The starting design is a 126-residue nanobody (VHH) that finds no well-defined position on its target, a bacterial GTP pyrophosphokinase. All structures here are predicted, and the effect of each substitution is inferred from the modelled interface, not measured.

Target sequence: MRIDFFKNHIFAFTPKGDIIDFPEEATPVDFAYAIHSEVGNRTMGAKADGNIVPLNYNIKNGQVIEILTSKENKKPSRDWLRFVKTSLAKSHIKKAIKESGLA

Starting nanobody: EVQLQASGGGLVQAGGSLRLSCAASGRTSSISLMAWFRQAPGKEREFVTAISLSGGFTSYTDSVKGRFTISRDNAKNTVYLEMNSLKPEDTAVYYCATTGPGTGGGIRNEENVAYWGQGTQVTVSS

Residues are numbered sequentially along each chain, not by an antibody scheme. Each variant is made from, and compared with, the parent sequence, meaning the best design up to that point.

S30H/S59H/G104A is predicted to diminish binding. It puts bulkier histidines in place of serines in CDR1 and CDR2 and adds a methyl group to a CDR3 glycine. Neither design is reliably placed on the target, so contacts cannot explain the loss. The starting design remains the parent sequence.

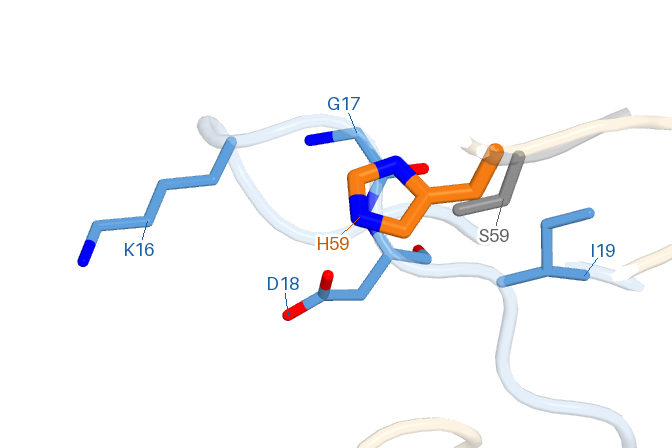
S59H is shown with target Lys16, Gly17, Asp18 and Ile19, with the old side chain in gray, the new one in orange and target residues in blue. These views use one predicted model apiece and draw its polar contacts as dashes; a bond that most other predictions lack is treated as absent in the text.

G104S leaves predicted affinity about where it was. Serine gives this CDR3 position a hydroxyl and somewhat less backbone freedom, but the nanobody still has no settled placement, and the substitution is not kept.

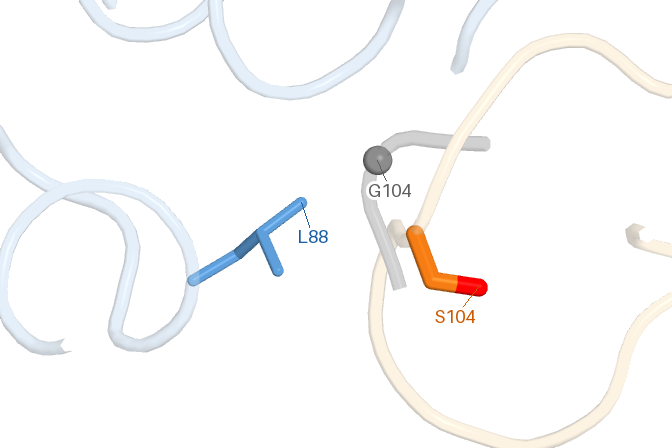
G104S is shown near target Leu88, with the old binder laid onto the new pose.

S32R/S52Y/G102S gives a predicted loss. Small residues give way to a long cation in CDR1, an aromatic ring in CDR2 and a serine in CDR3. With the docking uncertain before and after, the loss cannot be traced to any contact or single substitution, and all three are dropped.

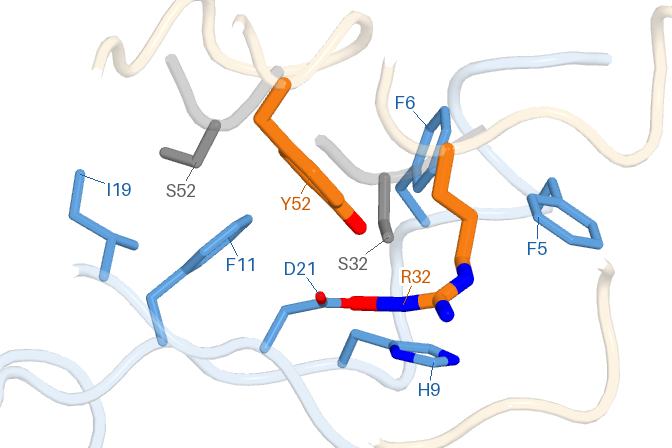
S32R and S52Y are shown with target Phe5, Phe6, His9, Phe11, Ile19 and Asp21.

With R108K, predicted binding is essentially unchanged. Lysine preserves the positive charge in CDR3 while trading a guanidinium group for an amine. The complex remains ill-defined, and the parent sequence keeps Arg108.

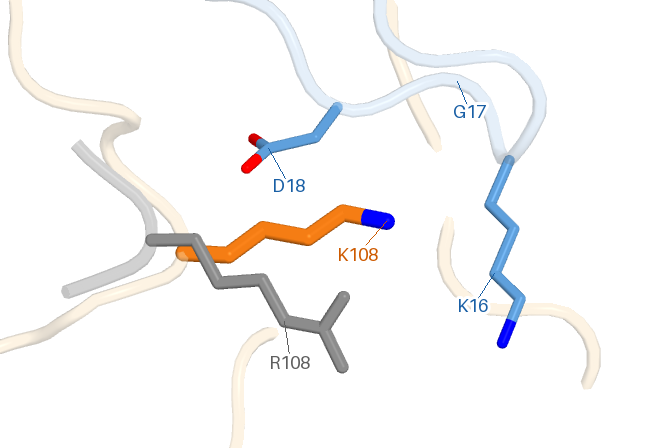
R108K is shown with target Lys16, Gly17 and Asp18.

T103S/G105L/G106P brings a large predicted gain and becomes the parent sequence. The nanobody, previously unplaced, now settles against a β-strand of the target. In CDR3, Pro106 packs against target Ile20 on that strand and Ala34 in a helix. Binder Leu105 grazes target Ile20, Asp21 and Leu88, and binder Ser103 just reaches target Asp21. Proline may help both by covering nonpolar surface and by stiffening a glycine-rich loop, though the credit belongs to the three substitutions jointly.

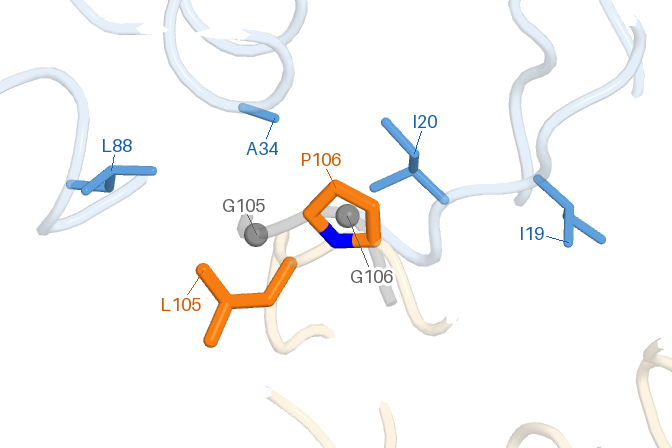
G106P and G105L are shown with target Ile19, Ile20, Ala34 and Leu88.

L33P/S59D/G104R is predicted to bind far more weakly and is discarded. In the parent sequence, Leu33 of CDR1 rests on target Phe11 and Ile19. Ser59 of CDR2 lies against that same isoleucine and hydrogen-bonds to the backbone of target Gly17, while Gly104 of CDR3 pairs its backbone with that of target Asp21. The variant has no dependable placement at all. Proline could remove nonpolar packing, aspartate brings a charge beside a hydrophobic residue, and arginine could crowd the paired backbones, but their effects cannot be separated.

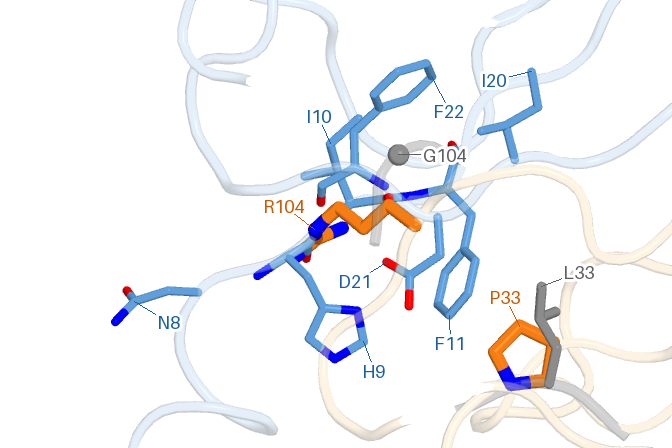
G104R and L33P are shown near target His9, Phe11, Ile20 and Asp21, with the variant laid onto the earlier design's pose.

A50I causes a large predicted loss. Ala50 in the binder's CDR2 makes only slight contact with target Ile19, yet with isoleucine there the defined docking disappears. A branched side chain probably needs more room than this position offers, so a light contact need not signal an empty pocket. Ala50 stays.

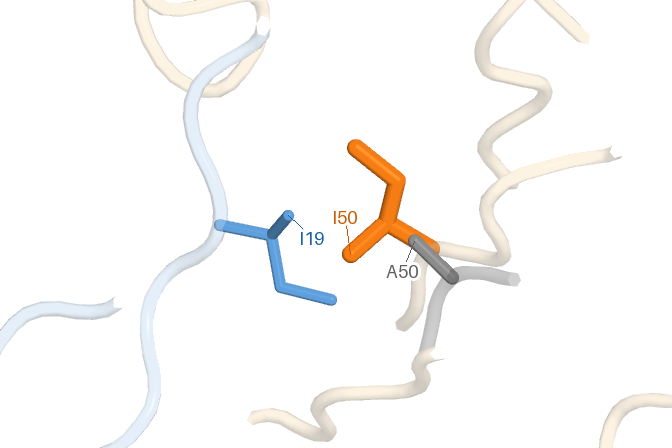
A50I is shown beside target Ile19.

For A50Q, predicted affinity is also much lower. Glutamine is polar and flexible, but again the light touch on target Ile19 gives way to an uncertain complex. That two such different residues both do poorly suggests size is the problem, and alanine is retained.

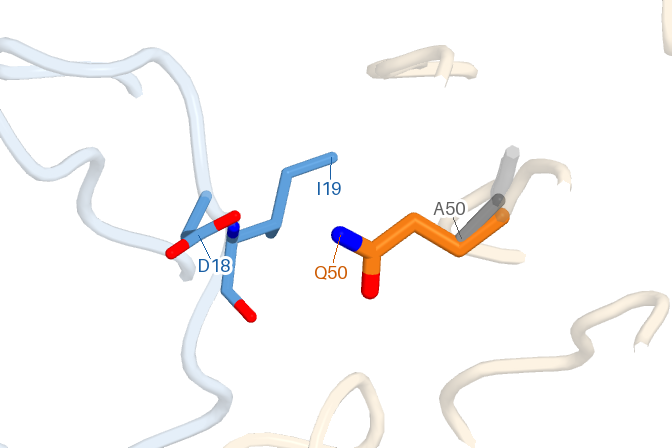
A50Q is shown beside target Asp18 and Ile19.

F57Y makes no appreciable difference to predicted binding. Either ring at this CDR2 position lies against target Phe11, Phe13, Asn61 and Gly62. The added hydroxyl seems to be tolerated without contributing anything, so the parent sequence keeps Phe57.

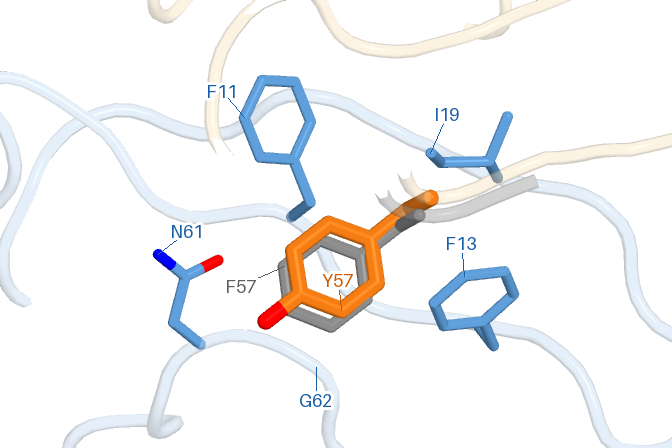
F57Y is shown with target Phe11, Phe13, Ile19, Asn61 and Gly62.

S52F/S59W/P106D is predicted to diminish binding sharply. Beforehand, binder Ser52 sits against target Phe11, binder Ser59 engages target Gly17 and Ile19, and binder Pro106 covers target Ile20 and Ala34. Afterwards the nanobody cannot be placed with confidence. The large rings may not fit where the CDR2 serines did, and aspartate would bring a charge to a nonpolar patch. Any of these could be responsible, and none is carried forward.

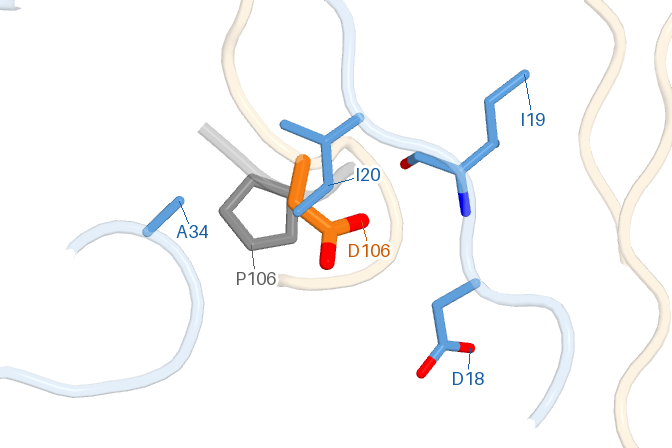
P106D is shown with target Asp18, Ile19, Ile20 and Ala34, with the variant laid onto the earlier design's pose.

F57L/G100L is predicted to bind more tightly, and both substitutions enter the parent sequence. Binder Leu57 keeps the hydrophobic packing on target Phe11 and Phe13 but gives up the ring's contacts with loop residues Asn61 and Gly62, which therefore appear dispensable. In CDR3, Leu100 only brushes target Asp21, as glycine did. Leucine might fit the aromatic patch better at 57 or restrain the loop at 100, but the contacts do not clearly explain the gain.

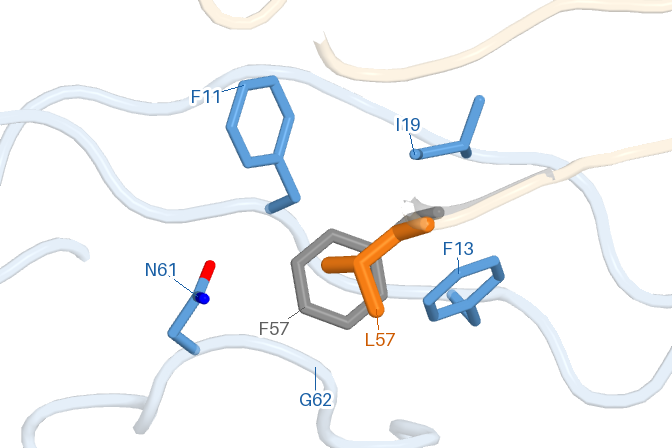
F57L is shown with target Phe11, Phe13, Ile19, Asn61 and Gly62.

S32P/L105E produces a large predicted loss and is set aside. Binder Ser32 packs against target Phe11 and hydrogen-bonds to target Asp21; proline touches both but cannot make that bond. The backbone hydrogen bond that binder Ser103 makes with Asp21 in the parent sequence also disappears. Binder Glu105 keeps leucine's glancing contacts with target Ile20, Asp21 and Leu88, but sets a negative charge near an acidic residue. Lost hydrogen bonds and repulsion around Asp21 are both plausible causes.

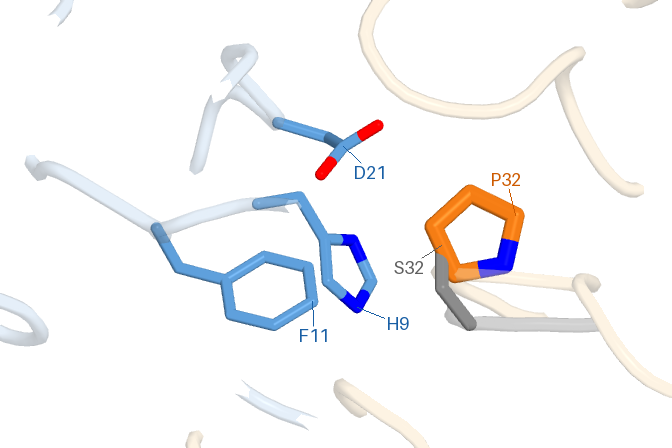
S32P is shown with target His9, Phe11 and Asp21.

With L57N/S103K, predicted affinity is lower, so the parent sequence stands. Binder Asn57 still meets target Phe13 but no longer Phe11, while binder Lys103 preserves serine's backbone hydrogen bond with target Asp21. A polar amide covering less of the aromatic patch is the more visible explanation, although a cost from the lysine cannot be excluded.

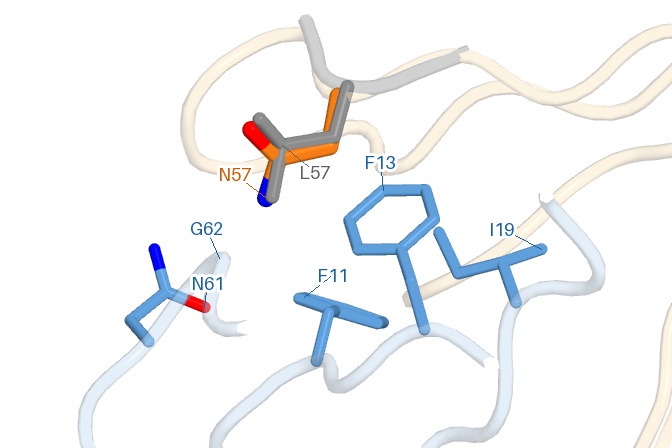
L57N is shown with target Phe11, Phe13, Ile19, Asn61 and Gly62.

E110P is predicted to bind about as well as the parent sequence. Neither glutamate nor proline at this CDR3 position makes a consistent contact with the target, which may be why removing a charge and constraining the backbone matters so little. The substitution is not adopted.

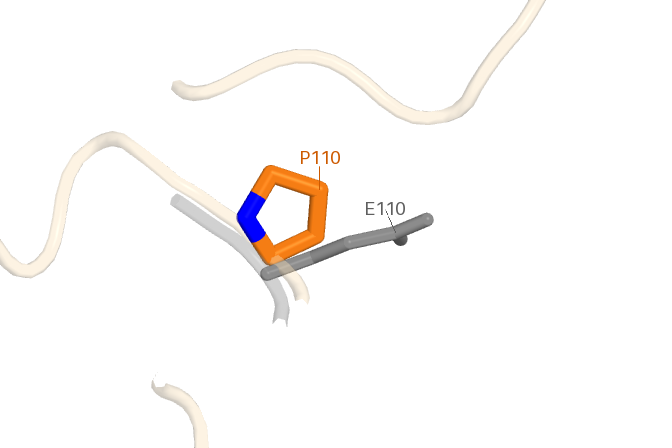
E110P is shown, with no target residue close enough to be drawn.

L100R/L105W is predicted to bind more weakly. Binder Arg100, like leucine, makes only marginal contact with target Asp21, and no salt bridge appears despite the opposite charges. Binder Trp105 packs more firmly against target Leu88 but loses leucine's light contacts with Ile20 and Asp21. The loss could reflect either that shift away from the strand or an unpaired charge at 100. Both leucines stay.

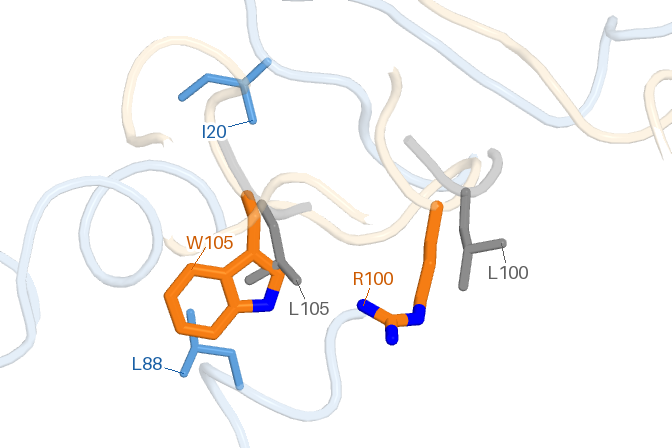
L105W and L100R are shown with target Ile20 and Leu88.

T99G is predicted to boost binding and is carried forward. Neither threonine nor glycine at this position near the start of CDR3 touches the target consistently, so contacts do not account for the gain. Removing a β-branched side chain may let the loop settle more easily against the target.

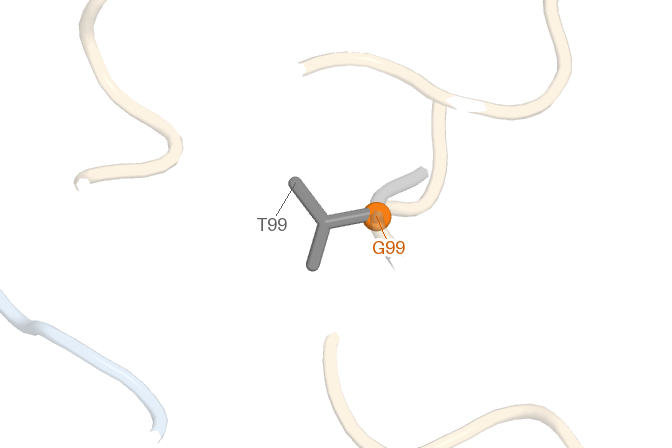
T99G is shown, with no target residue near enough to be drawn.

The best design overall carries F57L/T99G/G100L/T103S/G105L/G106P. It is predicted to bind far more tightly than the starting design, and its interface is modelled with moderate confidence.

Final nanobody: EVQLQASGGGLVQAGGSLRLSCAASGRTSSISLMAWFRQAPGKEREFVTAISLSGGLTSYTDSVKGRFTISRDNAKNTVYLEMNSLKPEDTAVYYCATGLPGSGLPIRNEENVAYWGQGTQVTVSS

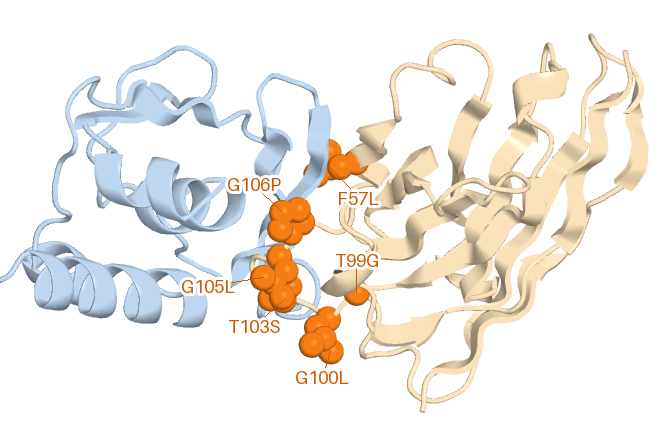
The whole final complex is shown with the target in pale blue, the binder in pale orange and the side chains that differ from the start as orange spheres.

The predictions favor a binder that covers the nonpolar side chains of the target's strands while hydrogen-bonding alongside them. Hydrophobic binder residues supply the cover: Leu33 on target Phe11 and Ile19, Leu57 on target Phe11 and Phe13, and Pro106 on target Ile20. Small residues fit around them, with binder Ser32 and Ser52 against target Phe11, binder Ser59 against target Ile19, and alanine at binder position 50.

The polar focus is target Asp21, which hydrogen-bonds with binder Ser32 and with the CDR3 backbone at Gly102, Ser103 and Gly104, so loop shape probably matters there as much as side-chain identity. Binder Ser59 adds a hydrogen bond to the backbone of target Gly17, and the positive charge of binder Arg108 pairs with target Asp18.

The clearest thing to avoid is a larger side chain at binder position 50. On the less direct evidence of combined substitutions, the predictions also disfavor proline at 32 or 33, bulky rings at 52 or 59, a small polar residue at 57, arginine at 100 or 104, and negative charge at 105 or 106.